# Fitting a minibinder to shikimate kinase

This site on shikimate kinase from Eubacteriales mixes hydrophobic side chains with lysines, arginines and glycine-rich loops. A binder has to cover the nonpolar surface without stranding the neighboring charges away from water.

Target sequence: MNHIILIGFMGAGKTSVGQALARDMQLTFADTDERIEAQQKKKINDIFAQYGEAYFRDLETDMLHQLQTEEQRLVISVGGGLPVRRENRELLRKLGTVVYLQAQVETLVGRLRGDTTRPKLAGGDLREKIETLMQQREAFYLEAAQLLVATDKKSVKNIIKEIEDYVL

Starting binder, 67 residues: EPTALELFQYLRRVANAPSPEELREIAKEFRERFKGSPDEPLVEGLLEGDPEAIKKQVRSYMGFFLR

Predicted structure:
Amino acid sequence: MNHIILIGFMGAGKTSVGQALARDMQLTFADTDERIEAQQKKKINDIFAQYGEAYFRDLETDMLHQLQTEEQRLVISVGGGLPVRRENRELLRKLGTVVYLQAQVETLVGRLRGDTTRPKLAGGDLREKIETLMQQREAFYLEAAQLLVATDKKSVKNIIKEIEDYVL
Amino acid sequence: EPTALELFQYLRRVANAPSPEELREIAKEFRERFKGSPDEPLVEGLLEGDPEAIKKQVRSYMGFFLR
């Protein structure tokens, strides 16, 4: 199927944009992190704690293989680290149109500081951590994407219109 | 002086340490590198306890931040 796949850093709005886009296009929304958690019956942080990062990255790749047999067109949100693996970038391109939702570092910092579900992110120099991680990842997002959508100062409605104009 | 890149590198080294002895050596280096930095409280908190607890704490933090 020619899915619509949203990539980008955590806090970029992949969930809210993806849900709105799926609703507007009458497609199902899927989140790969949620599917992994459901299949493993375990939260991602506990998967990391028990099995480590490499194991989780393998689960991400396995999820992309599973999506190849999906019988309905989806709007798919993937985790921020998923596009780092070259094999995953290749699988994403086979799955459909990859859209990079780009947000400025300051926007990401503001959203993550307000996220009480991740309390350990509040310590130290959060801005430097996010900036460094984005600098490591953005080249992979740019390589994987067919469409880059800058999200700052845009409504969700305008963002989904940009995506729809590209894919319709 | 220590950078976020150095932080991520130490986190991965601790998370993947092949033995408790090597983990303790990495942890000693990690503490020293971040002594006096804004991240010192984070590093000290992650390195509390025995090697198994430290490994799980570091891996859990990576799951919050690096997923």

All structures and effects here were computed, and none was confirmed by experiment. The binder initially met the target mainly through helix 1, helix 4 and its terminal residue. Each variant was compared with the baseline, the best design up to that point.

## F65L

For this binder, F65L was predicted to hinder binding greatly. In helix 4, F65 had nestled among target M10, L121, L126, K129 and L133. Leucine kept none of these partners, instead making a backbone hydrogen bond to target R137, and the binder shifted, pulling its A4 off the target. The smaller side chain probably underfilled the pocket.

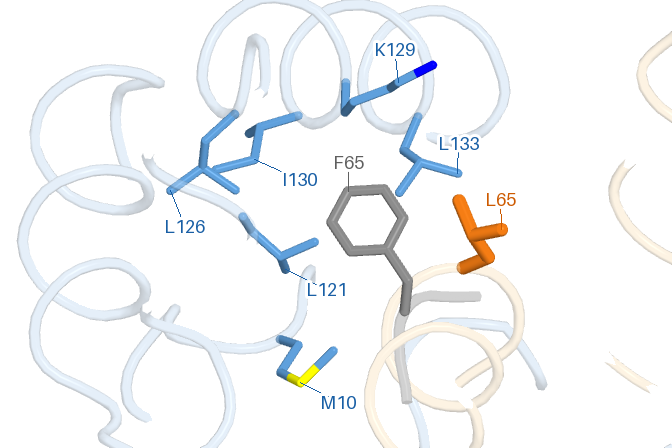
F65L beside target M10, L121 and L133, with the old side chain gray, the new one orange and the target blue. In every panel, a dashed line is a polar contact in that particular model; only those that persist from model to model count as bonds in the text.

## L7R+R59Y+R67P

For the L7R+R59Y+R67P variant, the modelled interface bound far worse, with no reliable placement. Binder L7 had touched target K129, R59 had lain against target F48, and R67 had hydrogen-bonded to target N45, R57 and G81. Like charges near K129 or proline's missing amide hydrogen could have mattered, but neither was isolated.

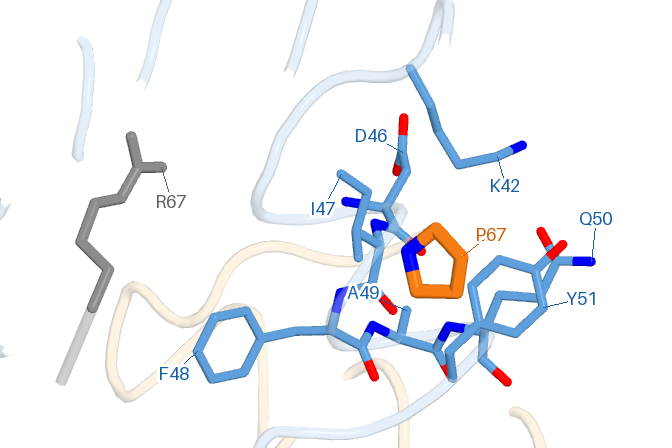
R67P overlaid on the baseline pose, near target F48 and A49.

## S60F+Y61H+M62F

As a result of S60F+Y61H+M62F, much predicted affinity was lost. In helix 4, S60 had grazed target N45 and A49, Y61 had met target K120, and M62 had met target F48 and E53. No trustworthy complex emerged to show which substitution was responsible.

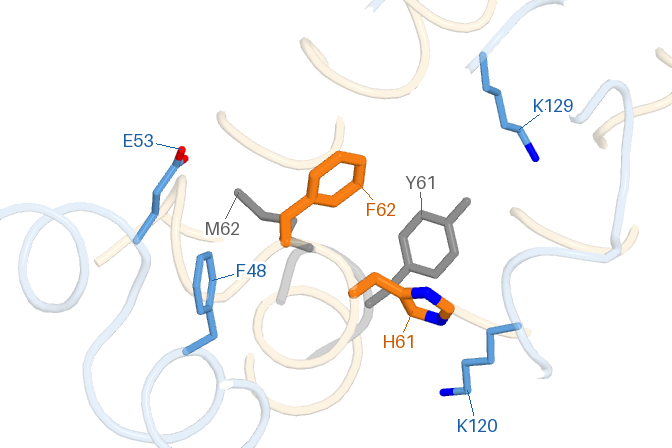
Y61H and M62F overlaid on the baseline pose, with target F48, E53 and K120.

## M62Q

Benchmarked against the baseline, M62Q ranked far lower for predicted binding and could not be placed with confidence. Glutamine is about as long as methionine but ends in a polar amide, so the contact with target F48 may have depended on a nonpolar tip.

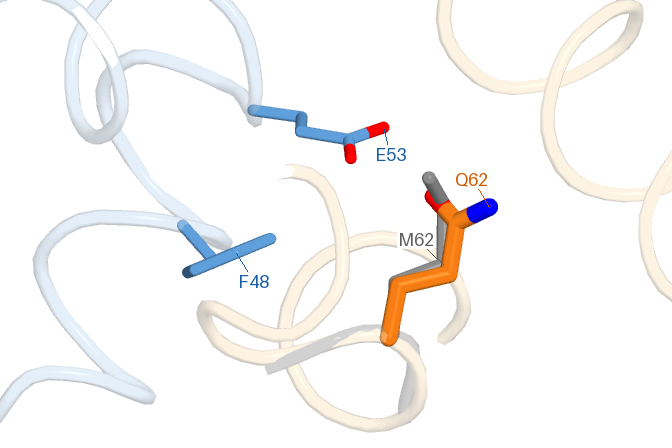
M62Q overlaid on the baseline pose, with target F48 and E53.

## L66E

With L66E, the baseline was expected to remain much the better binder. L66, closing helix 4, had rested against target L133 while its backbone hydrogen-bonded to target R57 and R137. The variant found no dependable pose. Despite the nearby arginines, a carboxylate was probably costly beside that leucine.

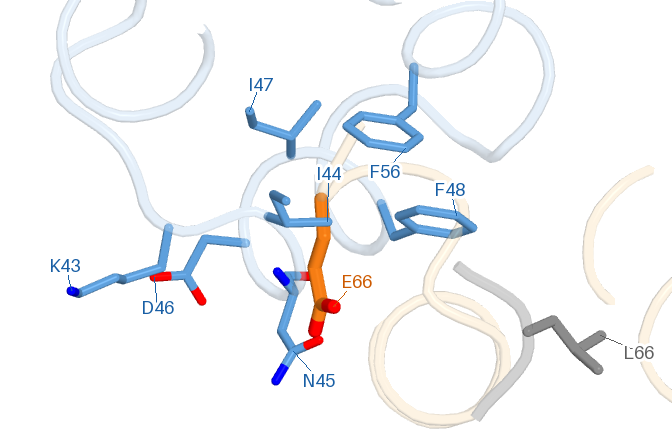
L66E overlaid on the baseline pose, near target I44, N45 and F48.

## S60L+F64R+R67K

The short version for S60L+F64R+R67K: binding was predicted to be worse. The binder docked differently, with L60 making no lasting contact. Position 64 exchanged target N45 and R118 for T15 and Q19, while K67 left the N45 region and formed a salt bridge with target E34. These new polar contacts apparently did not replace the old.

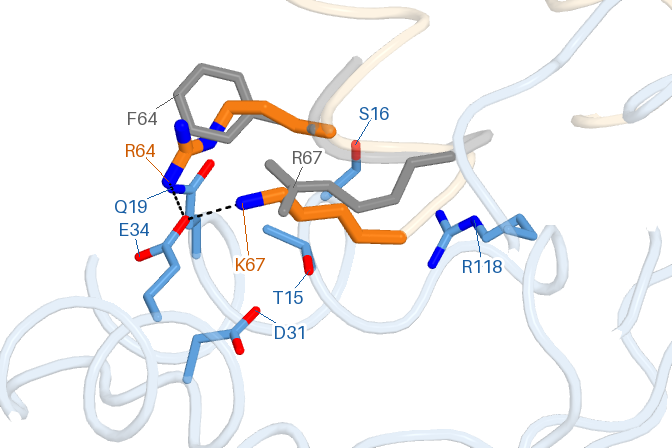
R67K and F64R near target T15, Q19 and E34, with the old binder overlaid on the new pose.

## F65Y

For this binder, F65Y was computed to hinder binding severely, leaving its position uncertain. Tyrosine adds only a hydroxyl, but the pocket around target M10 and L121 may have lacked room or a partner for it. Together with F65L, this suggested a close fit to phenylalanine.

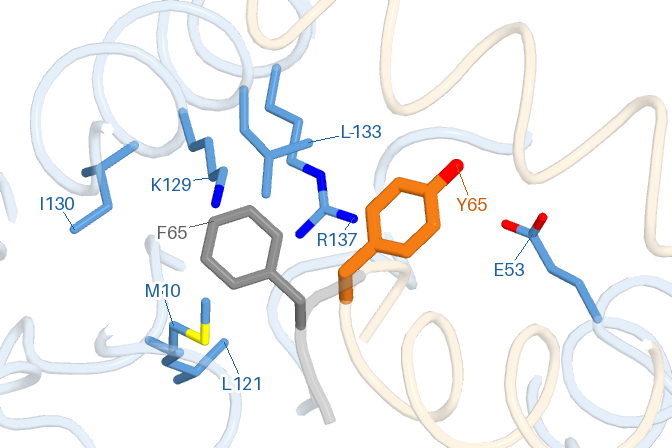
F65Y overlaid on the baseline pose, among target M10, L121 and L133.

## L7E+P38N+Y61W

For L7E+P38N+Y61W, the interface was predicted to bind far worse. Binder L7 and Y61 had leaned on target K129 and K120, while P38, in a loop, had brushed target G124. Glutamate might seem a natural partner for lysine, but this combination yielded no credible pose in which to judge it.

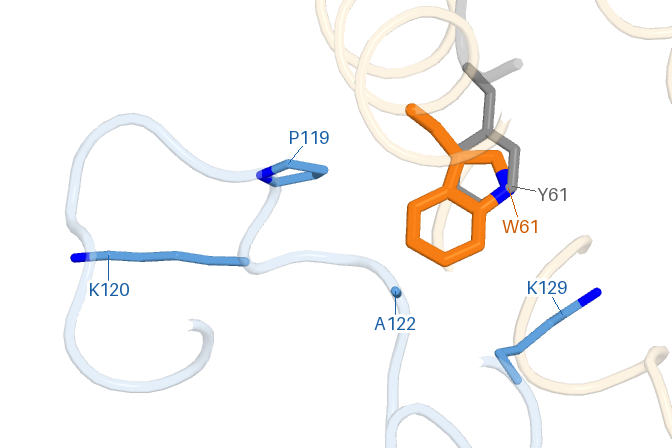
Y61W beside target P119, K120 and A122.

## L7F

As a result of L7F, predicted affinity was gained, and this variant became the baseline. Like leucine, the helix 1 phenylalanine lay against target K129, and its flat ring may have covered the lysine's hydrocarbon stem better. Elsewhere, binder D39 gained contact with target G124, and Y61 with target L121.

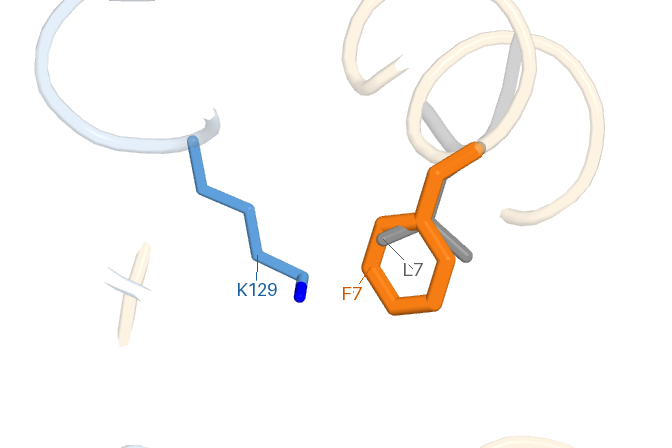
L7F beside target K129.

## P38Y

Against the new baseline, P38Y ranked lower for computed binding. Tyrosine only skimmed target G124, as proline had, while binder F8 lost target T132 and F65 lost target L121. The added bulk brought no new partner and may have disturbed packing farther away.

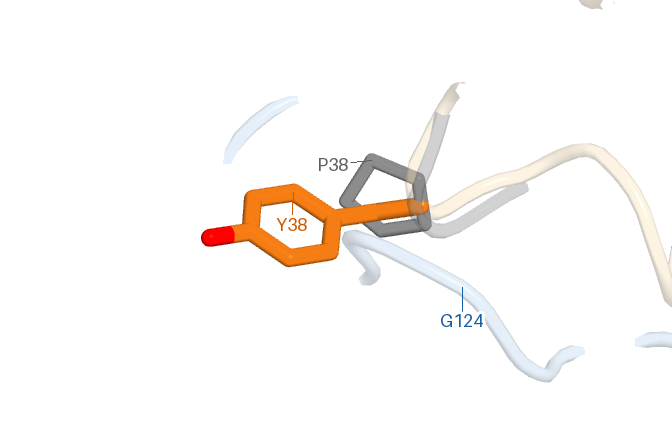
P38Y beside target G124.

## F7L+K56Q+F65D

With F7L+K56Q+F65D, the baseline was expected to stay far ahead. The binder relocated: L7 met target V156, Q56 lost lysine's faint contact with target A49, and D65 hydrogen-bonded to target T15 and S16. Aspartate plausibly could not tolerate the hydrophobic pocket, although the variant also gave up F7.

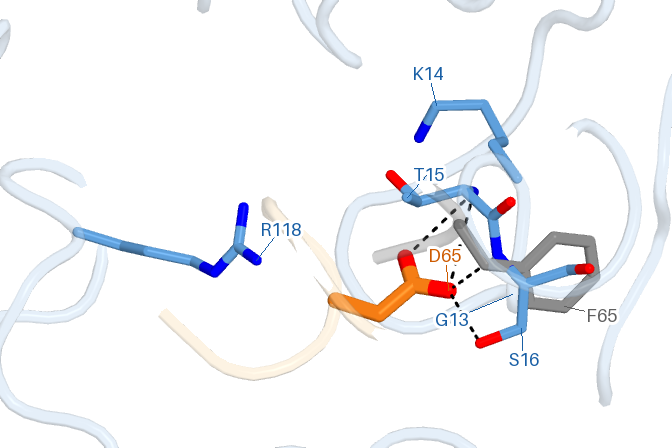
F65D near target G13, T15 and S16, with the old binder overlaid on the new pose.

## F8E

The short version for F8E: binding was predicted to be weaker. In helix 1, F8 had covered target K129, T132 and L133. Glutamate instead paired with target R111 and S16 in another pose, suggesting that the ring had helped hold the original arrangement.

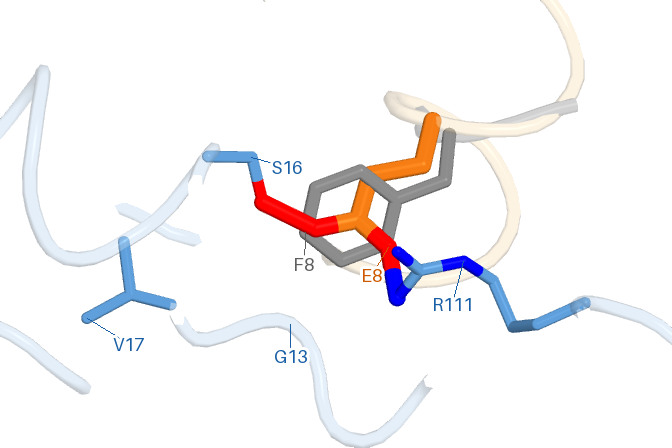
F8E near target S16 and R111, with the old binder overlaid on the new pose.

## S60K

For this binder, S60K was predicted to hinder binding sharply, and no convincing pose remained. Serine's marginal contact with target N45 and A49 did not explain so large an effect. Space may have been tight, since the combinations placing phenylalanine or leucine here had also fallen behind.

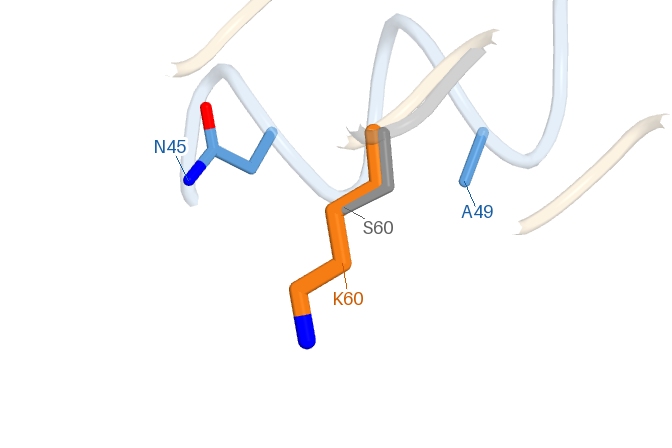
S60K overlaid on the baseline pose, with target N45 and A49.

## F8V+P38V+F64H

For the F8V+P38V+F64H variant, the modelled interface bound worse. Binder V8 had no stable partner, and V38 only brushed target G124 and D125. H64 touched target N45 but lost the backbone hydrogen bond to it and the contact with target R118. Binder F65 also lost target L126, so packing thinned in several places.

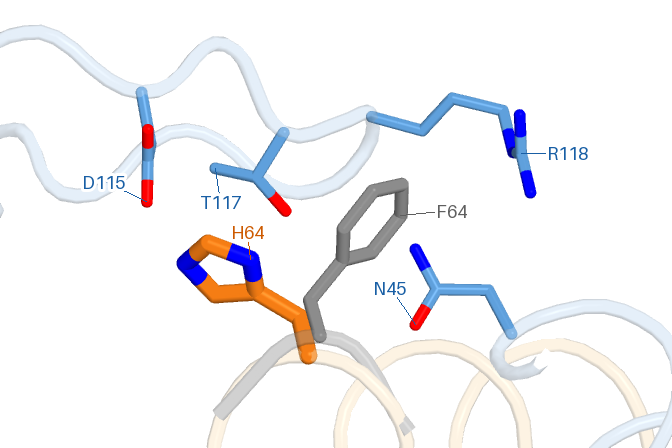
F64H near target N45 and R118.

## E1S+P38S+L66F

As a result of E1S+P38S+L66F, computed affinity rose, and all three substitutions joined F7 in the baseline. Binder position 1 stayed clear of the target, and S38 grazed target G124 and D125. F66 kept leucine's backbone hydrogen bonds and its contact with target L133. A larger nonpolar surface there may have helped, but no variant isolated it.

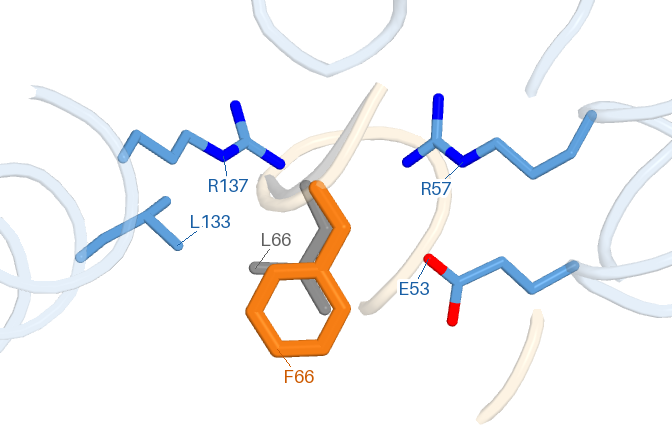
L66F among target E53, R57, L133 and R137.

## F7M

Benchmarked against this baseline, F7M ranked far lower for predicted binding, without a reliable pose. Flexible methionine may have covered target K129 less firmly than the ring did. Since leucine had supported a pose, being nonpolar was apparently not enough, and shape mattered too.

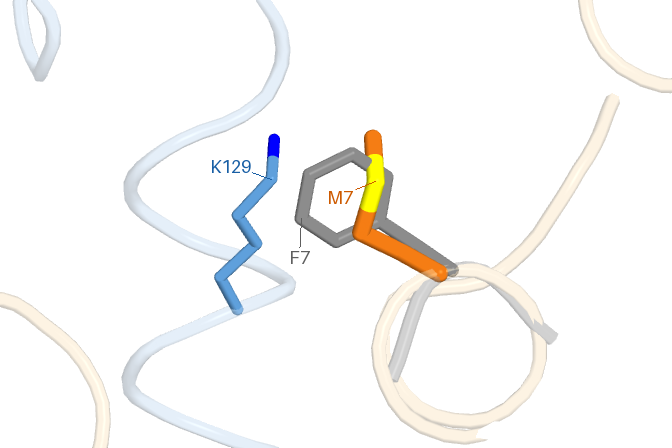
F7M overlaid on the baseline pose, with target K129.

## F7Y+D39V+L42M

With F7Y+D39V+L42M, the baseline was expected to remain the better binder by far, and the variant's placement was uncertain. In helix 3, D39 had formed a salt bridge with target K129 and a hydrogen bond to the target D125 backbone, neither possible for valine's side chain. Binder F7 and, faintly, L42 had also met K129, so the cause remained unresolved.

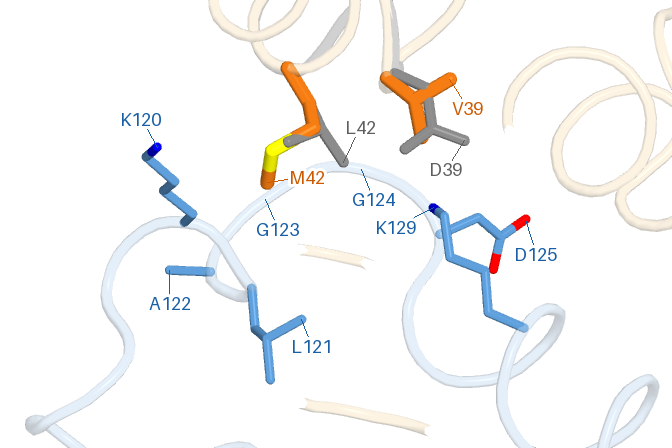
D39V and L42M overlaid on the baseline pose, near target G124, D125 and K129.

## R12E+K56E+F64K

The short version for R12E+K56E+F64K: binding was expected to be poorer. In helix 1, R12's salt bridge with target E53 gave way to neighboring negative charges. Binder E56 kept only faint contact with target A49, and K64 retained its hydrogen bond to target N45 but lost target R118 and L121. Repulsion and lost packing could both have contributed.

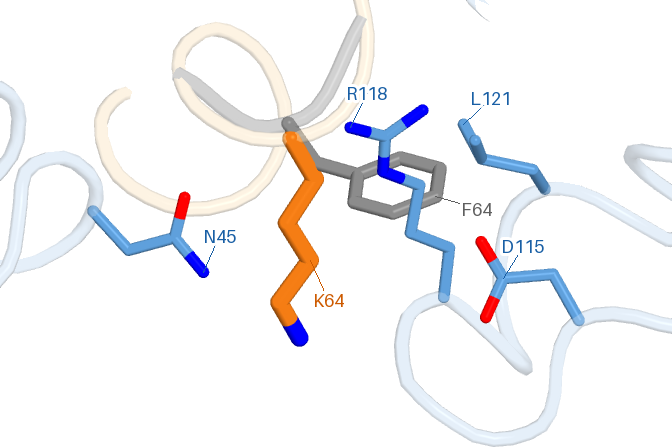
F64K near target N45, R118 and L121.

## What the target asks of a binder

The best design carried E1S+L7F+P38S+L66F. It was predicted to bind far better than the starting binder, with a confidently modelled interface.

Final binder: SPTALEFFQYLRRVANAPSPEELREIAKEFRERFKGSSDEPLVEGLLEGDPEAIKKQVRSYMGFFFR

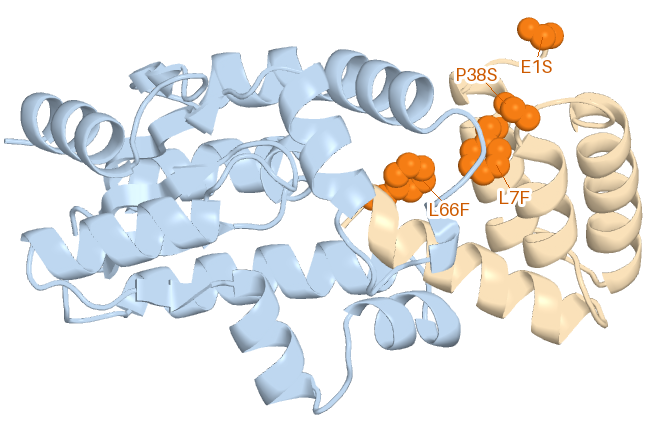
The final complex, with the target pale blue, the binder pale orange and the side chains that differ from the start as orange spheres.

The predictions favor a nonpolar core with closely matched shapes: binder F65 in the pocket lined by target M10, L121, L126 and L133, F7 and F8 along target K129, and M62 against target F48. Position 66 appears to want a hydrophobic side chain beside target L133.

Around that core, they favor keeping binder F64 against target R118, a small residue at 60, the R12 and D39 salt bridges to target E53 and K129, and R67's hydrogen bonds. Apart from position 60, the evidence for these came from combined substitutions and is less certain.

The predictions argue against acidic side chains at binder positions 8 and 66, a polar amide at 62, leucine or tyrosine at 65, methionine at 7 and tyrosine at 38. Although this site is rich in charges, new salt bridges formed in other poses never made up for leaving the original interface.